Q: How does a nanobody grip a site where aromatic and aliphatic side chains, which favor burial, lie among histidines and charged groups, which need polar partners once water is displaced? The site belongs to a DinB family protein from Deinococcus.

The target sequence is: MYSVTMTSTERPAEDPSRPYRIEPDTRHSPQIGALLEMLAYARLTTLQAVQGLSVEQLDATPPGFRNSIGMLLAHIAAVDRVYHWLSFGGRDPFTESIPEFDPYRSGLTMGAEGEPVRGRPLAWYLDELETSRGHTLATLAQRDDAWLASRLSVPGFDFPNHHWAWFHVMEDEVSHRGQIRLLRNIVAPKPAATAE

The starting nanobody is: EVQLVESGGGLVQAGGSLRLSCAASGFPVIPSNMGWYRQAPGKQRVVVASIYFIGGTTYSNSVKGRFTISRDNAKNTVYLQMNSLKPEDTAVYYCAKSDSHGIYVGDDEYDYWGQGTQVTVSS

Structure prediction before any mutation:
């Protein structure tokens, strides 16, 4: 269910086709379980899109692009945290000072607020993604389909339901992964193929 | 085509109130990311308040506590209630709308702009 690590460290052989099946186990309500697996798949595609990028490549903003790959990764982590607070924290990160959320404000606002997101290695971004998702998994996996169908309860955010909100976290990540892939083609172009 | 029409500007004395309206037309009529911006003479256009497509709001520090952005989805209209007005609030106020479904929309991500309404706050 979690992100797949693409390292040289040996792991026991696993079924390499497993990520292409949404097969929640019985520890979860059916729709919660399916959603968790969809979130994990979207995350897998994000991690694959950023493999091996250097600090320079993560920071680059080519002409025609507003945001770097690094900023988009920070944003993905921040969006997870916003919906976590709206879903489980009972607080509005837009109007309240929440010290635990404040480190995510630069990612949320894509650099308009908070400390600039530059000069960080890939591992830093991967840790931000893992930490933010860890908070979500600690809470979302404990809920059921009835809660998923219920509306958010934070004033001013109460017309979406939790099912839509967490689908949107996935959908937003997929959209930004598309932007990341476009940026990667520019900042880390593959070498021209040698004739074989 | 989406059009934005601002109204409700005018001359008001310091400490007074005004309510700006921004009527959006065109389809679809779902909540979207919208904002109010202002531009004082000789200055850049800056954000005043934003309302996100799922209902959250943000405010610039200079207006926090005095201004309130709100939405009436049935009328496809966004409002800016401006209370405790100061001479430095004098500006042309613009309504903006984005087709983005992100939880945050930067200043350069708004797709549609109204023509503006003048607000003048006298001493």
């Amino acid at each position: 269910m979690y992100s797949v690590t693409m390292t040289s460290t040996e792991r026991p052989a696993e079924d390499p086709s497993r990520p292409y099946r949404i097969e929640p186990d019985t520890r979860h309500s059916p729709q919660i379980g399916a959603l968790l697996e969809m979130l994990a798949y979207a995350r897998l595609t994000t991690l694959q899109a950023v493999q091996g990028l250097s600090v320079e490549q993560l920071d680059a903003t080519p002409p025609g692009f507003r945001n770097s790959i690094g900023m988009l990764l920070a944003h993905i982590a921040a969006v997870d945290r916003v919906y976590h607070w709206l879903s489980f924290g009972g607080r509005d990160p837009f109007t309240e000072s929440i010290p635990e959320f404040d480190p995510y404000r630069s990612g949320l606002t894509m650099g308009a607020e908070g400390e600039p997101v530059r000069g960080r290695p890939l591992a830093w971004y991967l840790d931000e993604l893992e930490t933010s998702r860890g908070h979500t998994l600690a809470t979302l996996a404990q809920r059921d389909d009835a809660w998923l169908a219920s509306r958010l309860s934070v004033p001013g955010f109460d017309f979406p339901n939790h099912h839509w909100a967490w689908f949107h976290v996935m959908e937003d990540e997929v959209s930004h992964r598309g932007q990341i892939r476009l940026l990667r083609n520019i900042v880390a172009p593959k070498p021209a193929a040698t004739a074989e | 085509e989406v059009q934005l029409v601002e109204s409700g500007g005018g001359l008001v004395q310091a400490g007074g109130s005004l309510r700006l309206s921004c009527a959006a037309s065109g389809f679809p009529v779902i909540p979207s990311n919208m904002g109010w911006y202002r531009q004082a003479p000789g200055k850049q256009r800056v954000v005043v308040a934003s309302i996100y497509f799922i209902g959250g709001t943000t405010y610039s520090n200079s207006v926090k506590g005095r201004f309130t952005i709100s939405r009436d989805n049935a009328k496809n209209t966004v409002y800016l209630q401006m209370n405790s007005l100061k001479p430095e609030d004098t500006a042309v106020y613009y309504c903006a709308k984005s087709d983005s479904h992100g939880i945050y929309v930067g200043d350069d991500e708004y797709d549609y702009w109204g023509q503006g309404t003048q607000v003048t706050v006298s001493s």

A: It has to suit both shape and polarity. All structures and outcomes here come from computation rather than experiment. Residues are numbered sequentially along each chain, not by an antibody scheme, and each variant is made from and compared with the incumbent, the best design so far.

Q: What does I54->Y do in the binder's CDR2?

A: It is predicted to be harmful. Isoleucine nestles against target Y83, F157, P160 and W164, whereas tyrosine keeps only F157 and adds F94. The pose shifts, and binder E109 loses its salt bridge to target R66. The ring probably fits this hydrophobic patch poorly, and I54 stays.

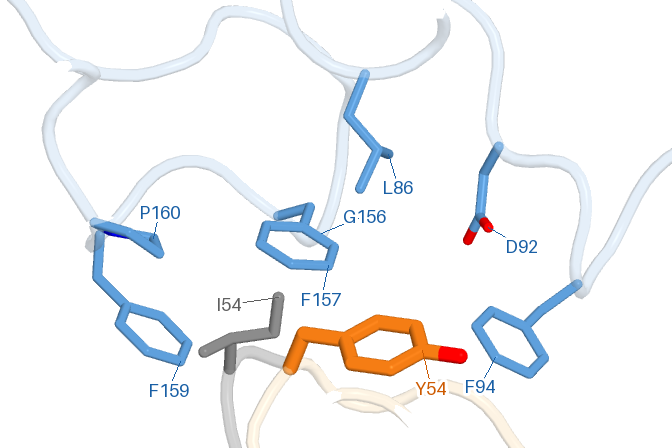
I54->Y near target F94, F157 and P160, with the old side chain gray, the new one orange and target residues blue. The close-ups each come from a single predicted structure, whose polar contacts are dashed; some don't hold up in repeat predictions, and the text doesn't count them.

Q: And G102->D in CDR3?

A: This substitution is predicted to be beneficial and is carried forward. Glycine only grazes target D172, while aspartate rests against target H75 and hydrogen bonds to H75 and H176. Those bonds apparently outweigh the cost of bringing a negative charge close to D172.

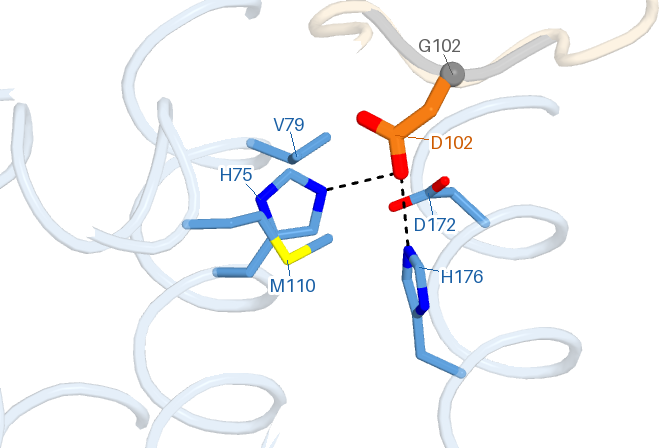
G102->D with target H75, D172 and H176.

Q: What about Y52->M in CDR2?

A: It scores above the incumbent and replaces it. Tyrosine lies against target F94; methionine reaches both F94 and F157. A backbone hydrogen bond also forms between binder G56 and target G156, so the flexible side chain may let the loop settle closer.

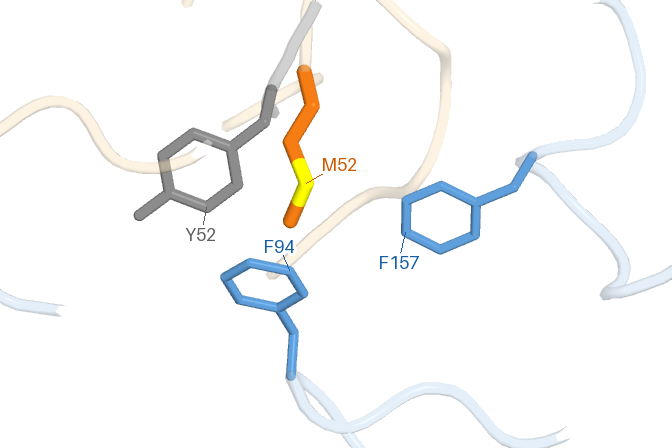
Y52->M with target F94 and F157.

Q: How does M52->W + H101->I + I103->F + V105->I fare, spanning CDR2 and CDR3?

A: It scores far below the incumbent. Binder W52 keeps target F94 but not F157, and binder I101 touches target H168 without the former backbone hydrogen bond. Binder F103 adds target V82 and L108, while position 105 still has no lasting contact. The backbone bond from binder G56 also disappears. Extra bulk may disturb both loops, but no single substitution can be blamed.

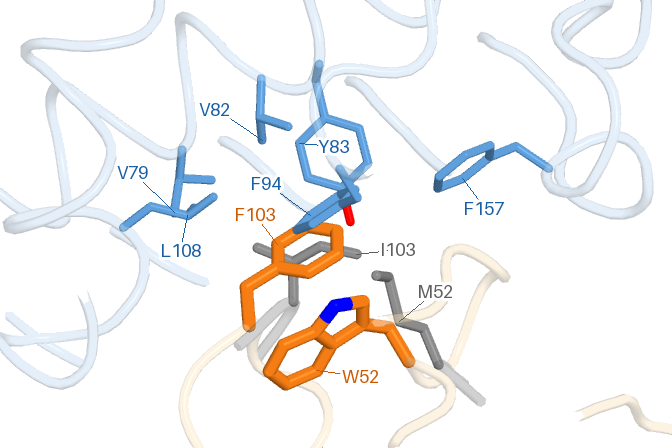
I103->F and M52->W with target V82, Y83, F94, L108 and F157.

Q: What happens with I103->E in CDR3?

A: It is predicted to be deleterious. Glutamate retains isoleucine's contacts with target Y83 and F94, adds V79, and hydrogen bonds to Y83 and H168. However, it sits near the like charge of target D172, binder G56 and H101 lose their backbone hydrogen bonds, and binder M52 leaves target F157. These costs seem to exceed the gains.

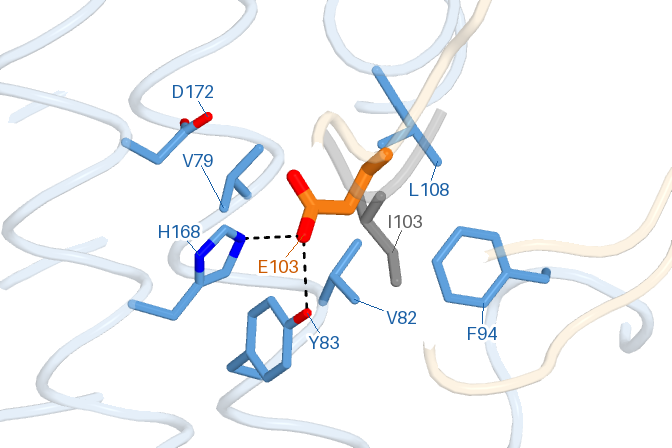
I103->E with target Y83, F94, H168 and D172.

Q: And D107->E, further along CDR3?

A: It is predicted to be neutral, and the incumbent stays. Neither side chain makes a lasting contact with the target, and the charge is unchanged.

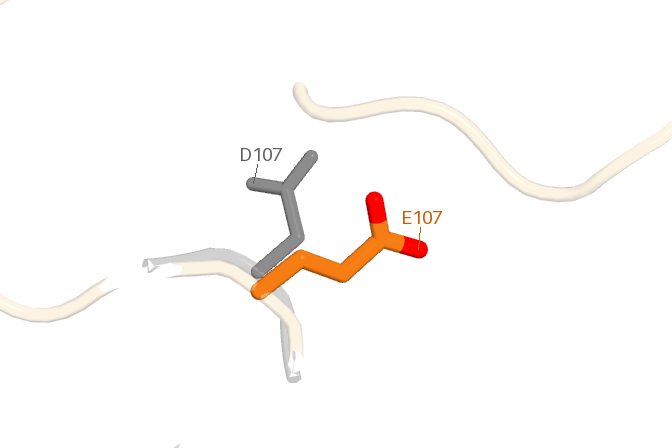
D107->E, with no target residue close enough to draw.

Q: What does D102->T do?

A: The variant scores below the incumbent. Threonine gives up the hydrogen bonds to target H75 and H176 and merely brushes D172. Its hydroxyl appears to be a poor stand-in for the carboxylate.

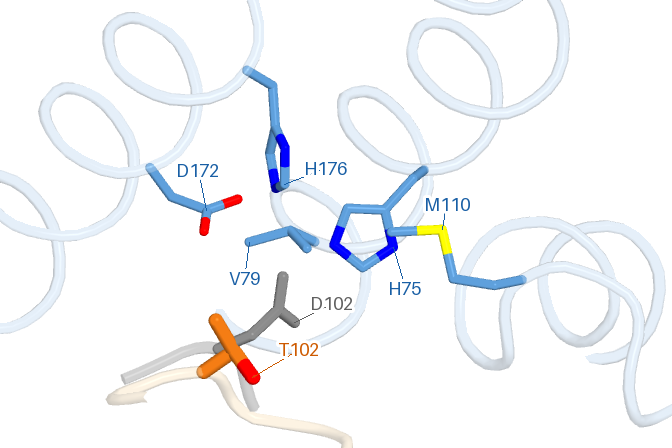
D102->T with target H75, D172 and H176.

Q: And D102->V?

A: That is also predicted to be harmful. Valine's side chain cannot hydrogen bond to the target histidines, and binder Y104 loses contact with target L108. Removing the charge beside target D172 evidently does not compensate.

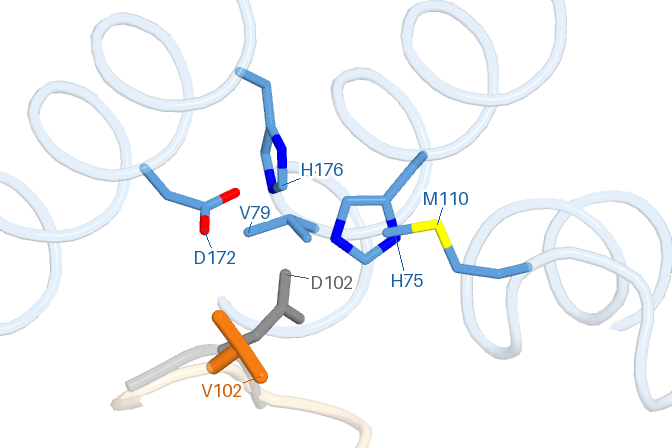
D102->V with target H75, D172 and H176.

Q: How about I103->L?

A: It scores below the incumbent. Leucine adds target V79, V82 and L108 to Y83 and F94, but its neighbors rearrange. Binder D102 no longer lies snugly against target H75, and binder Y104 trades target L108 for M110 and A112. The different branching may unsettle the loop, so touching more residues need not mean a better fit.

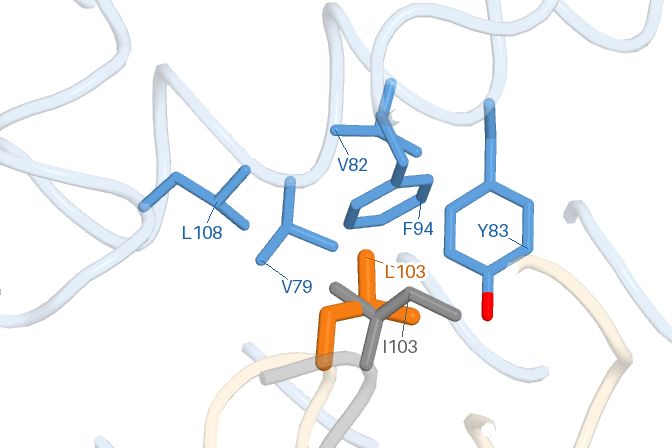
I103->L with target V79, V82, Y83, F94 and L108.

Q: What comes of D102->R?

A: It is predicted to be deleterious. A positive charge might seem suited to target D172, yet arginine only skims M110, D172 and H176, forming no salt bridge and losing the histidine hydrogen bonds. It may be too long for this spot.

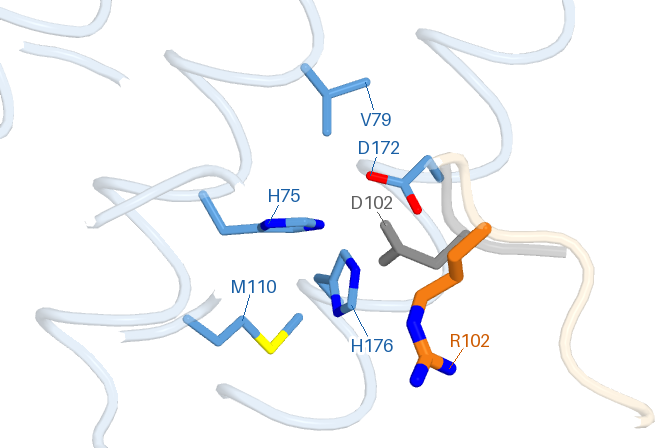
D102->R with target H75, M110, D172 and H176.

Q: What about G56->F in CDR2?

A: It is predicted to be very harmful. Phenylalanine meets target V82, D92, F94 and F157, but the backbone bond to target G156 is gone. Binder M52 loses target F94 and F157, and binder D102 loses its hydrogen bond to target H75. The ring probably crowds a place where glycine allows close approach.

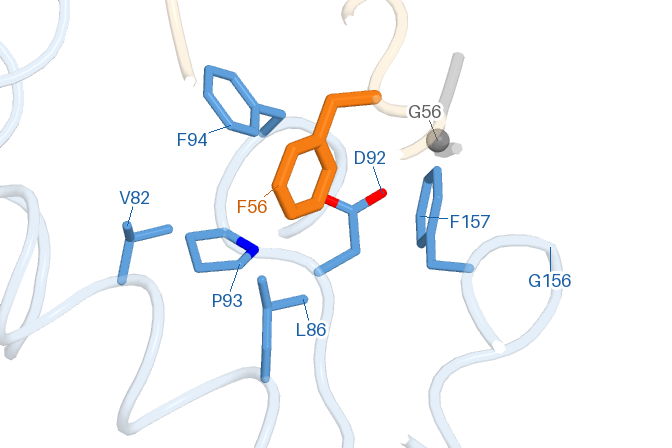
G56->F with target V82, D92, F94, G156 and F157.

Q: And M52->I + G56->H + T57->L + T58->L, all in CDR2?

A: This variant scores far below the incumbent. Binder H56 hydrogen bonds to target D92 and leans on F94 and F157, replacing the backbone bond to G156. Binder I52 and L58 hardly reach target F94, and binder L57 has no stable partner. The hydrogen bond from binder D102 to target H75 breaks again. The resemblance to G56->F suggests that losing glycine contributes, though this variant does not isolate it.

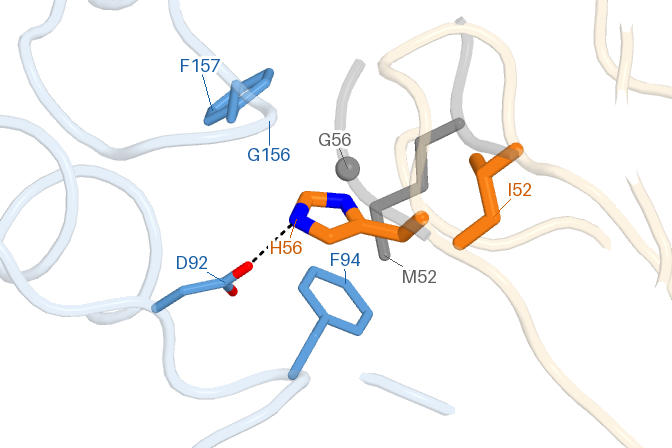
G56->H and M52->I with target D92, F94, G156 and F157.

Q: What does P31->D + D102->N + Y104->R + E109->T do, across CDR1 and CDR3?

A: It is predicted to be strongly deleterious. In the incumbent, binder P31 grazes target F159, D102 bonds to the target histidines, Y104 rests on target L108 and T109, and E109 meets target R66. The variant cannot be placed reliably, so there are no new contacts to explain the result.

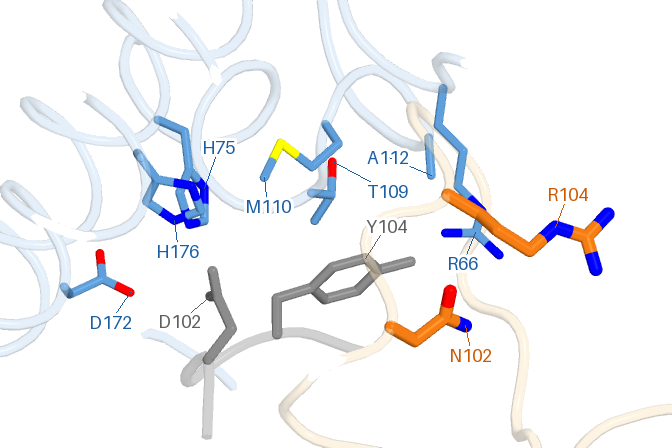
Y104->R and D102->N laid onto the incumbent's pose, near target H75, T109, M110 and H176.

Q: How about F53->L + I54->V + G55->L + Y104->Q?

A: It too scores far below the incumbent, and its position on the target is uncertain. Beforehand, binder F53 contacts target W164 and H168, I54 occupies its hydrophobic patch, G55 skirts the target loop around F157, and Y104 covers target L108 and T109. Trimming nonpolar surface while enlarging a glycine could spoil the fit, but the individual effects are unknown.

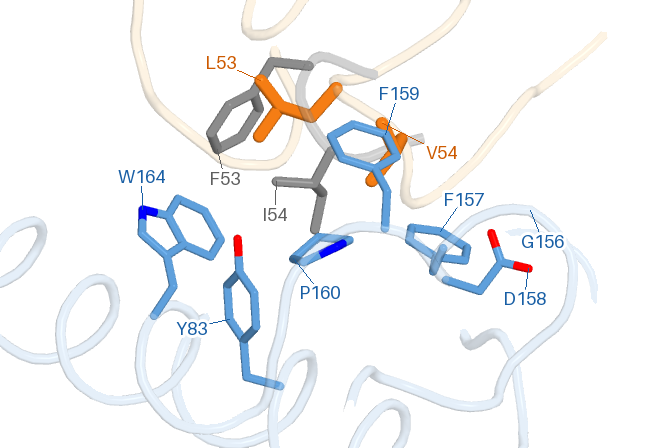
I54->V and F53->L laid onto the incumbent's pose, near target Y83, F157, P160 and W164.

Q: What happens with T57->K + T58->Y + I103->E + Y104->W?

A: The set is predicted to be helpful, and the variant becomes the incumbent. Binder Y58 lies against target F94 and T109, where threonine scarcely reached F94. Binder W104 leaves target L108, covers T109, M110 and A112, and hydrogen bonds to the T109 backbone. Binder E103 again bonds to target Y83 and H168, while binder K57 remains peripheral and M52 loses its target contacts. Since I103->E alone is predicted to be harmful, its companions presumably offset or accommodate it. The new aromatic contacts are plausible contributors, but neither is isolated.

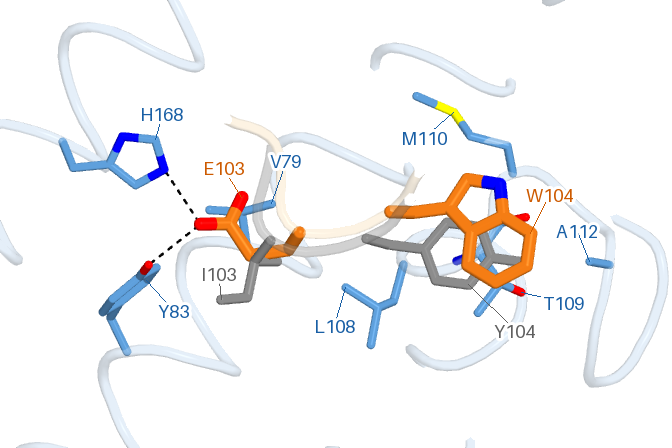
I103->E and Y104->W with target Y83, T109, M110, A112 and H168.

Q: And F53->M + K57->R + Y58->T + D102->S?

A: It scores below the new incumbent. Binder M53 preserves contact with target W164 and H168, and binder R57 stays peripheral. Binder T58 only brushes target F94 and E113, and binder S102 hydrogen bonds to target H75 but not H176. The losses at 58 and 102 are likely causes, though they cannot be separated.

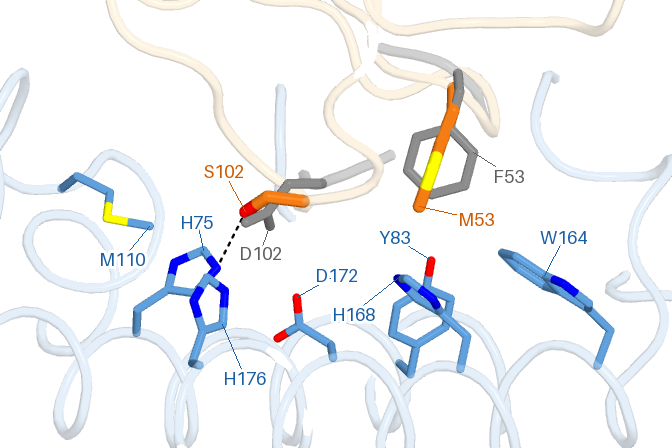
D102->S and F53->M with target H75, W164, H168 and H176.

Q: Which design is best overall?

A: The one carrying Y52->M + T57->K + T58->Y + G102->D + I103->E + Y104->W. It scores far above the start, and its interface is predicted with confidence.

Its sequence is: EVQLVESGGGLVQAGGSLRLSCAASGFPVIPSNMGWYRQAPGKQRVVVASIMFIGGKYYSNSVKGRFTISRDNAKNTVYLQMNSLKPEDTAVYYCAKSDSHDEWVGDDEYDYWGQGTQVTVSS

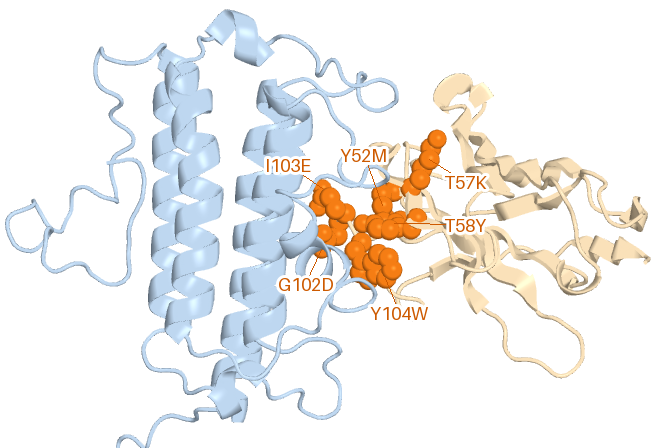
The whole final complex, with the target pale blue, the binder pale orange and side chains that differ from the start as orange spheres.

Q: What does this target want from a binder?

A: The predictions most clearly favor a short carboxylate at binder 102, facing target H75 and H176; glycine, threonine, valine and arginine all score lower. In CDR2, they favor hydrophobic F53 and I54 against the patch around target W164, and glycine at 56. Methionine scores above tyrosine at 52, although its contacts do not persist in the best design.

As a set, they favor aromatic Y58 and W104 around target T109, with E103 bonding to target Y83 and H168. Binder P31 meets target F159, and the binder's acidic D108 and E109 meet target R66, though none of these three is varied alone.

The predictions argue against tyrosine at 54, bulky rings at 56, and leucine or glutamate as a lone substitution at 103. Added contact tends to score poorly here when it costs existing hydrogen bonds.